Designing an antibody Fv against a DUF2442 domain protein

A glutamate stands out at this binding site, an acidic side chain on a stretch of beta strand with mostly hydrophobic and uncharged neighbors. It belongs to the target, a DUF2442 domain-containing protein from Bacteroidota. Every structure and every effect on binding described here is a computational judgment drawn from a model of the interface, and none is measured.

Target sequence: MSTLDKTSDNKIINKRSKDPFDRLIFEKGLRATEIMVNKKLRTMVVLLNNGIVIKVPIDLYNGLKNATQEQLNKWELISGGVGIHWKSLNEDLSLKGLIKESVMASALNRLEGKTKGELSIF

Starting Fv: VH: EVQLVESGGGLVQPGGSLRLSCAASGFTVLIDFIHWVRQAPGKGLEWVARINLEFIWRRYADSVKGRFTISADTSKNTAYLQMNSLRAEDTAVYYCSRTELWDNKGLDVWGQGTLVTVSS VL: DIQMTQSPSSLSASVGDRVTITCRASQDIFYMLAWYQQKPGKAPKLLIYSASSLQSGVPSRFSGSRSGTDFTLTISSLQPEDFATYYCQQVVFIPFTFGQGTKVEIK

Computed backbone of the complex, before any changes:
Amino acid sequence: MSTLDKTSDNKIINKRSKDPFDRLIFEKGLRATEIMVNKKLRTMVVLLNNGIVIKVPIDLYNGLKNATQEQLNKWELISGGVGIHWKSLNEDLSLKGLIKESVMASALNRLEGKTKGELSIF
Amino acid sequence: EVQLVESGGGLVQPGGSLRLSCAASGFTVLIDFIHWVRQAPGKGLEWVARINLEFIWRRYADSVKGRFTISADTSKNTAYLQMNSLRAEDTAVYYCSRTELWDNKGLDVWGQGTLVTVSS
Amino acid sequence: DIQMTQSPSSLSASVGDRVTITCRASQDIFYMLAWYQQKPGKAPKLLIYSASSLQSGVPSRFSGSRSGTDFTLTISSLQPEDFATYYCQQVVFIPFTFGQGTKVEIK
């Protein structure tokens, strides 16, 4: 996901149900607090305010994968950590999207036998 | 068994430099966070710096930014704190400590500390 | 910076007493607070992490709790070896600030 996309997860099965990640972020206050992007390792590490660590490949994000290390270092948090913005790149990422992508990447690696089944956001 | 051992403390004049070492065993300094925490005589604890070597991810307290540099050497499994332009208020026992990157229990391993005295 | 306000600064208690130390964070830190014990001349030792989780090897008389930004360390029955200074620390936002400490004296 190369942008902060609020519409991709607006499908609600019933009127009272909300996306659980929206509840974690907007009701329970889950936030990103610190980010490190490493071009050589092709990896982004995101720390959350509850101690969770997200580790995702930057190649998942078209706006990030060809950027220089200097461009990647110039990030800022959106709304105290509900998203991340790179002003020098056409890339905004939502915390919700980062969590979902990290879960999908972990699940896919397990299905392909690339990991030993540790539940991991990295 | 996980251990950290500091060394390199001593007496130094204001404006001087000193390098502290933090030798780790039972875990690798590459993967986790290594911190430096200091305690002035009779005072409380003050966080100073943190490194994760794998990502070259360094952070500093404002009081030491520009003067102190945290680093690590995986071949020696050792972290370092280079302290330059030392001031009297840098006088403290310096501890190194560890936080697991993937399991943040705070500072779960501590060394014994090394005393730095900055005095004329 | 997040201020961690600890109270009391010191206390005296008898062996067997219940002791309560409080720590207030100036901003929301979720449950990411640690408690440390430091005896004179020694390094700090982690007691409680994530507000209420007991570190391995720490006696069960130590416990921690959270109500919003207020955190409490409780020693249910004070022992002679619990004479020490106790620190809280928030472990979320740089700088990772500590409370000013609480000295517990056994009488």

Numbering runs sequentially along each chain and follows no antibody scheme. At the start, the glutamate, target E34, forms salt bridges with heavy-chain R50 and R59 and a hydrogen bond with heavy-chain W57. Heavy-chain F55, L101 and W102 cover hydrophobic surface nearby, while the light chain lies against target T33, N49 and N50.

Variant 1. Heavy-chain R59A + light-chain V92S shortens the CDR-H2 arginine that pairs with target E34 and replaces a CDR-L3 valine resting on target T33 and N49. Predicted affinity falls, so the starting design stays. The model cannot place this variant reliably. Lost charge pairing, lost hydrophobic packing or both could be responsible.

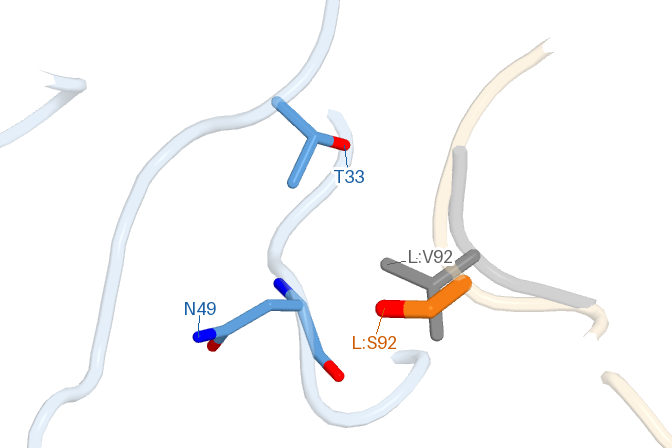
Light-chain V92S near target T33 and N49, overlaid on the earlier pose, with the old side chain gray, the new one orange and target residues blue. Dashes in these pictures mark polar contacts in a single prediction; the text goes by what most predictions agree on, which may be fewer bonds.

Variant 2. Heavy-chain R59I, on its own, trades the same salt bridge to target E34 for a branched hydrocarbon. The calculation favors it, and it becomes the best design so far. I59 only grazes E34, but its neighbors rearrange. Heavy-chain F33 gains packing on target M36 and L47, and heavy-chain N52 on M36, while heavy-chain W57 gives up packing on E34, V45 and L47. With heavy-chain R50 already serving the glutamate, another arginine may be dispensable, and the gain may come from the repacking.

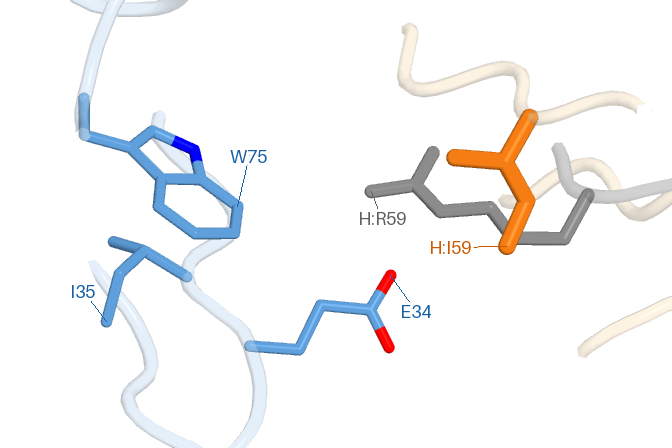
Heavy-chain R59I beside target E34, I35 and W75.

Variant 3. Heavy-chain I56Y puts a large aromatic ring on a CDR-H2 position that just brushes target N38. Predicted affinity drops sharply, and the edit is left behind. No dependable pose emerges, and such a faint original contact does little to explain why.

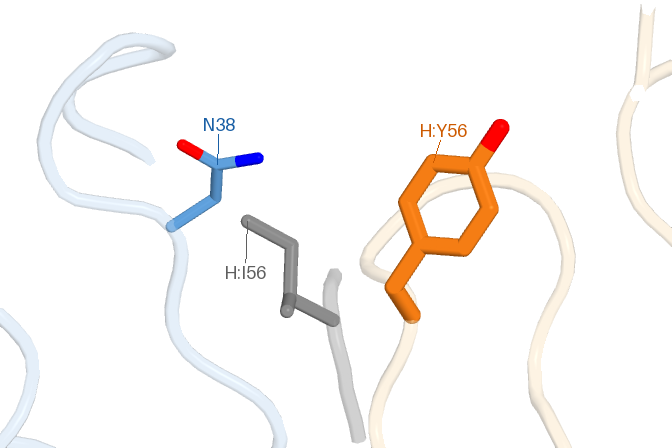
Heavy-chain I56Y near target N38, overlaid on the earlier pose.

Variant 4. Light-chain M32Q replaces a CDR-L1 methionine lying against the target loop residue N50 and adjacent G51. It is strongly disfavored by the calculation, so methionine stays. The complex becomes too uncertain to read. Glutamine is similar in length but more polar, and this version of the interface may be unable to absorb the cost of stripping water from it.

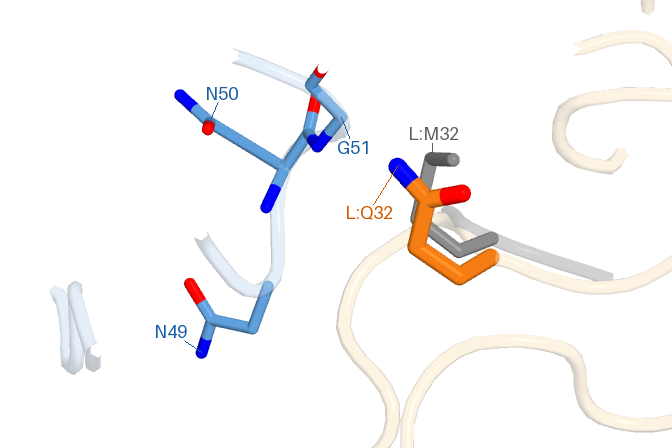
Light-chain M32Q near target N49, N50 and G51, overlaid on the earlier pose.

Variant 5. Heavy-chain L101I alters a CDR-H3 leucine that sits on target M36 and V53. Predicted affinity falls steeply, and leucine is retained. There is no trustworthy structure to inspect. The two side chains are isomers, but isoleucine branches closer to the backbone, which may disturb the loop or its fit against the strands.

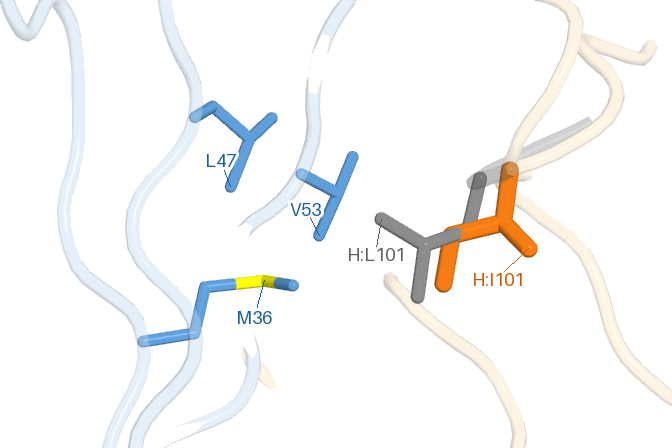
Heavy-chain L101I near target M36, L47 and V53, overlaid on the earlier pose.

Variant 6. Heavy-chain I56Y + light-chain F30W enlarges both the residue that skims target N38 and a CDR-L1 phenylalanine packed on target N50. The calculation heavily disfavors the pair, and neither edit is kept. Again the binding mode is unresolved. I56Y alone has a similar effect on this background, so the result says little about the tryptophan.

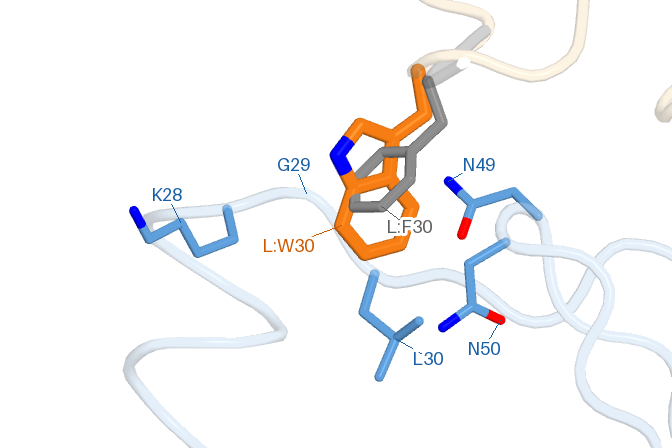
Light-chain F30W with target K28, G29, L30, N49 and N50.

Variant 7. Heavy-chain E54L + light-chain F30W couples that replacement of the phenylalanine on target N50 with an edit in CDR-H2. There, E54 lies against target L41 and hydrogen-bonds through its backbone to target N38. Predicted affinity rises, and both edits join R59I in the best design so far. L54 preserves those contacts while offering L41 a hydrocarbon in place of a charge. W30 spreads over target K28, G29, L30, N49 and N50 and hydrogen-bonds to the K28 backbone, which a phenylalanine ring cannot do. Either edit could plausibly help, and their shares cannot be separated.

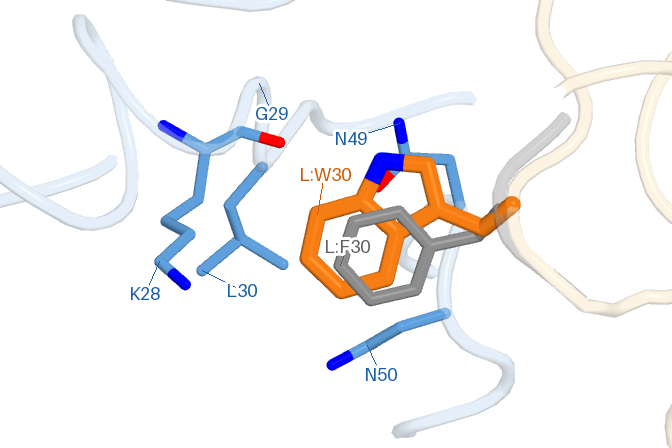
Light-chain F30W beside target K28, G29, L30, N49 and N50.

Variant 8. Heavy-chain W57Y shrinks a CDR-H2 ring that now hydrogen-bonds to target E34 and packs on target M36, N73 and W75. This is favored by the calculation and is carried forward. Y57 keeps the hydrogen bond and packs on E34 and M36, letting go of N73 and W75. Elsewhere, heavy-chain F33 leaves target L47, and light-chain Y31 loses a hydrogen bond to the backbone of target N50. The smaller ring and its hydroxyl may sit better against the glutamate, though the contacts alone do not account for the gain.

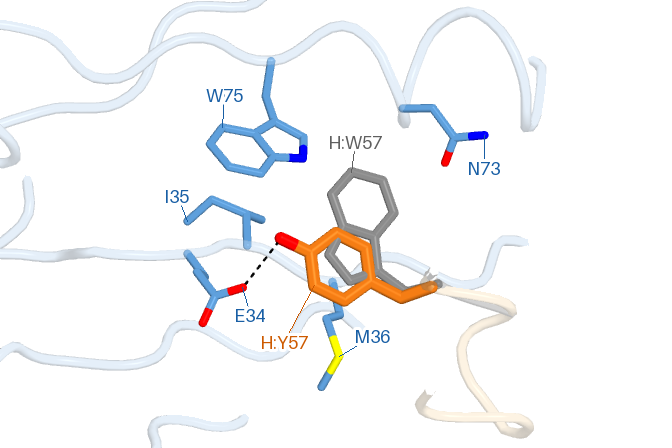
Heavy-chain W57Y with target E34, M36, N73 and W75.

Variant 9. Heavy-chain L54R introduces a positive charge where leucine now packs on target L41 and F122 and bonds through its backbone to target N38. A large fall in predicted affinity follows, so leucine remains. The model settles on no clear arrangement. A long, charged side chain is probably a poor match for this hydrophobic patch.

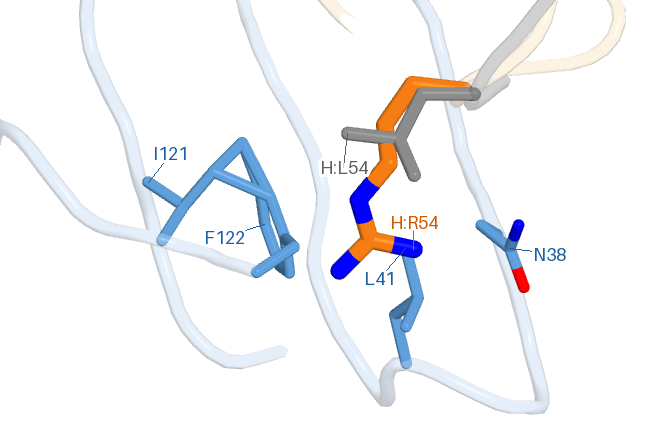
Heavy-chain L54R near target N38, L41 and F122, overlaid on the earlier pose.

Variant 10. Heavy-chain N52K + Y57K places lysines at two CDR-H2 positions that pack on target M36, with Y57 also touching and hydrogen-bonding to target E34. The pair is strongly disfavored by the calculation and is dropped. No credible pose is found. Although lysine could pair with E34, these edits remove a ring and crowd positive charge over a methionine, which may cost more. Neither can be blamed individually.

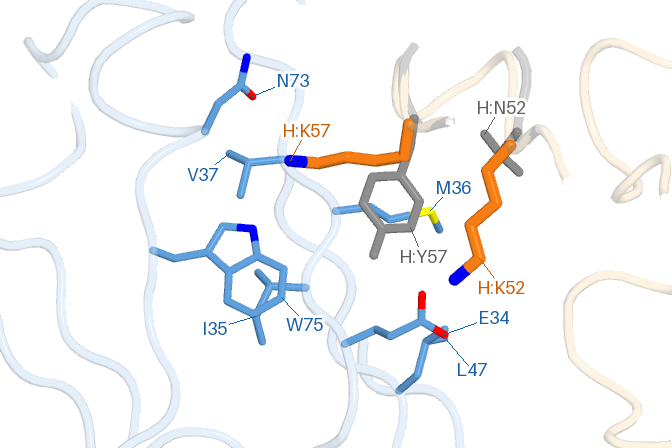
Heavy-chain N52K + Y57K near target E34, M36 and L47, overlaid on the earlier pose.

Variant 11. Heavy-chain I56Y returns, now on a background where I56 has no lasting contact with the target. Predicted affinity is essentially unchanged, and the best design so far stands. Y56 reaches target Q69 without evident benefit. The contrast with variant 3 suggests that the intervening edits make the modelled interface more tolerant.

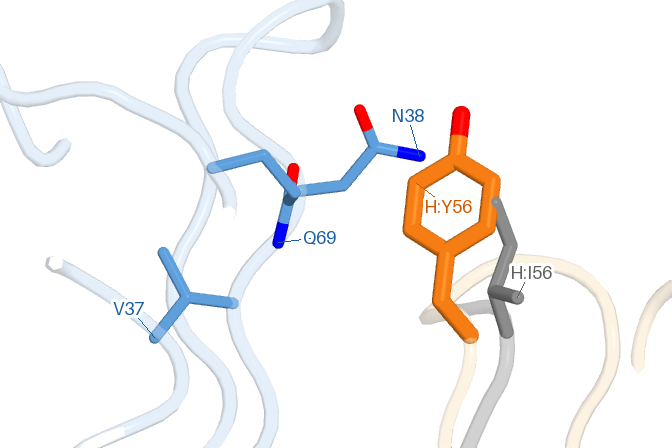
Heavy-chain I56Y with target V37, N38 and Q69.

Variant 12. Heavy-chain I56Y + light-chain M32Q edits that same free position along with the methionine on target N50 and G51. The calculation is about neutral, and the pair is not adopted. Y56 again meets target Q69, while Q32 covers N50 and G51 as methionine does. Both edits are costly on the earlier background, so their effects appear to depend on the rest of the binder.

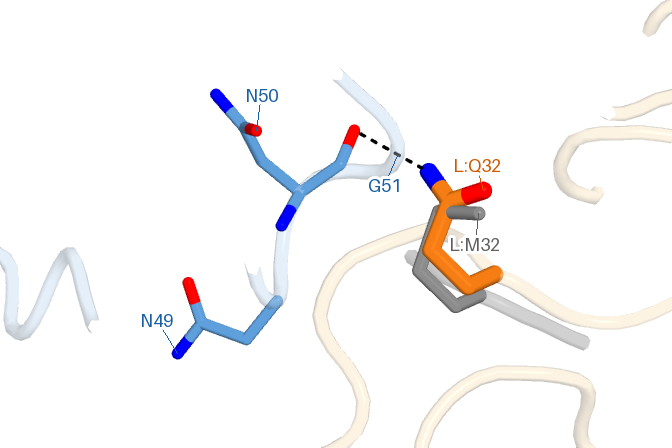
Light-chain M32Q beside target N49, N50 and G51.

Variant 13. Heavy-chain I59R + N104P restores arginine where isoleucine grazes target E34 and puts proline in place of a CDR-H3 asparagine that lightly touches target G51. Predicted affinity falls, and both edits are set aside. R59 regains its salt bridge to E34, but heavy-chain R50 loses its own, so the glutamate merely changes partners. P104 makes only glancing contact with target G51 and V53, and it may restrict the loop unhelpfully.

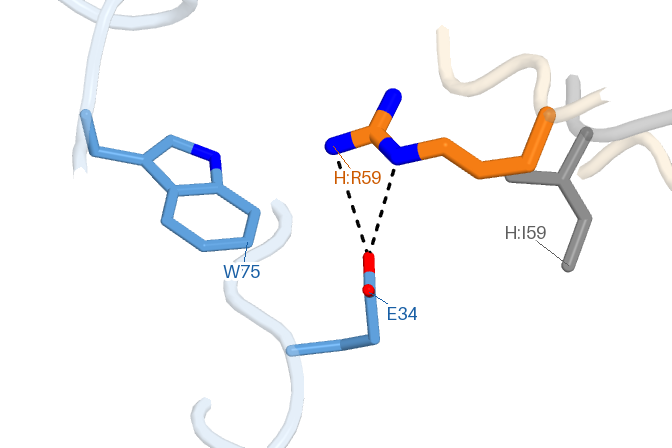
Heavy-chain I59R with target E34 and W75.

Variant 14. Heavy-chain I56Y + I59R edits the isoleucine with no steady target contact and the one at the edge of target E34. Predicted affinity holds roughly level, leaving the best design so far in place. Y56 packs on target N38 and Q69. R59 again takes over the salt bridge from heavy-chain R50, and light-chain I94 loses its packing on E34. Arginine thus seems tolerable here without adding anything, which points tentatively to the proline as the problem in variant 13.

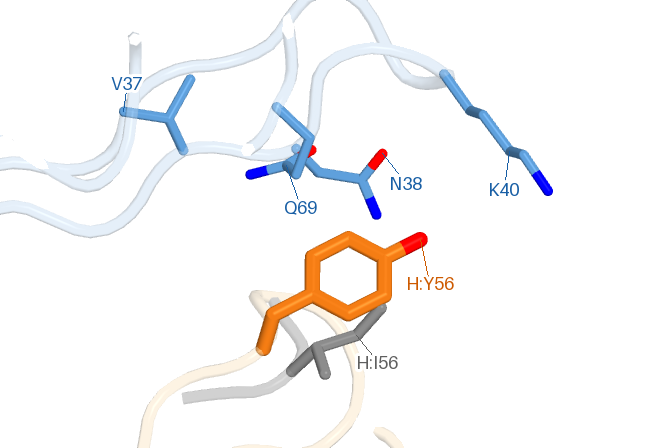
Heavy-chain I56Y with target V37, N38, K40 and Q69.

The best design overall is variant 8, carrying heavy-chain E54L + W57Y + R59I and light-chain F30W. Its predicted affinity is far above that of the start, and its interface is modelled with confidence.

Final Fv: VH: EVQLVESGGGLVQPGGSLRLSCAASGFTVLIDFIHWVRQAPGKGLEWVARINLLFIYRIYADSVKGRFTISADTSKNTAYLQMNSLRAEDTAVYYCSRTELWDNKGLDVWGQGTLVTVSS VL: DIQMTQSPSSLSASVGDRVTITCRASQDIWYMLAWYQQKPGKAPKLLIYSASSLQSGVPSRFSGSRSGTDFTLTISSLQPEDFATYYCQQVVFIPFTFGQGTKVEIK

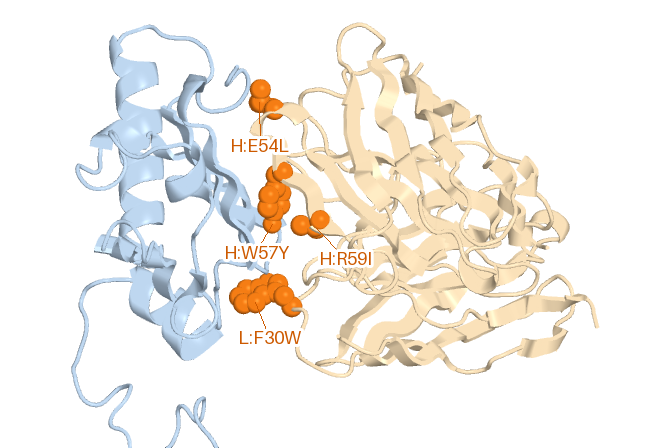
The final complex, with the target pale blue, the binder pale orange and side chains that differ from the start shown as orange spheres.

What does this target want from a binder? At target E34, the predictions favor a salt bridge from heavy-chain R50 and a hydrogen bond from heavy-chain Y57, with hydrophobic heavy-chain I59 and light-chain I94 alongside. Across target M36, V45, L41 and F122, they favor uncharged packing, supplied by heavy-chain F33, N52, L54, F55 and Y57, with the L54 backbone bonded to target N38.

On the light-chain side, the favored design lays a broad ring, W30, over target K28, G29, L30 and N50, with M32 on N50 and G51. Light-chain V92 and F93 cover target N49 and T33, and heavy-chain W102 covers target V53 and K55, though these contacts are never tested in isolation.

The predictions argue against arginine at heavy-chain 54, lysines together at heavy-chain 52 and 57, isoleucine at heavy-chain 101 and, less certainly, proline at heavy-chain 104. Another arginine aimed at target E34 brings no predicted advantage. Tyrosine at heavy-chain 56 and glutamine at light-chain 32 are at best neutral in the calculation, and only once the surrounding interface has improved.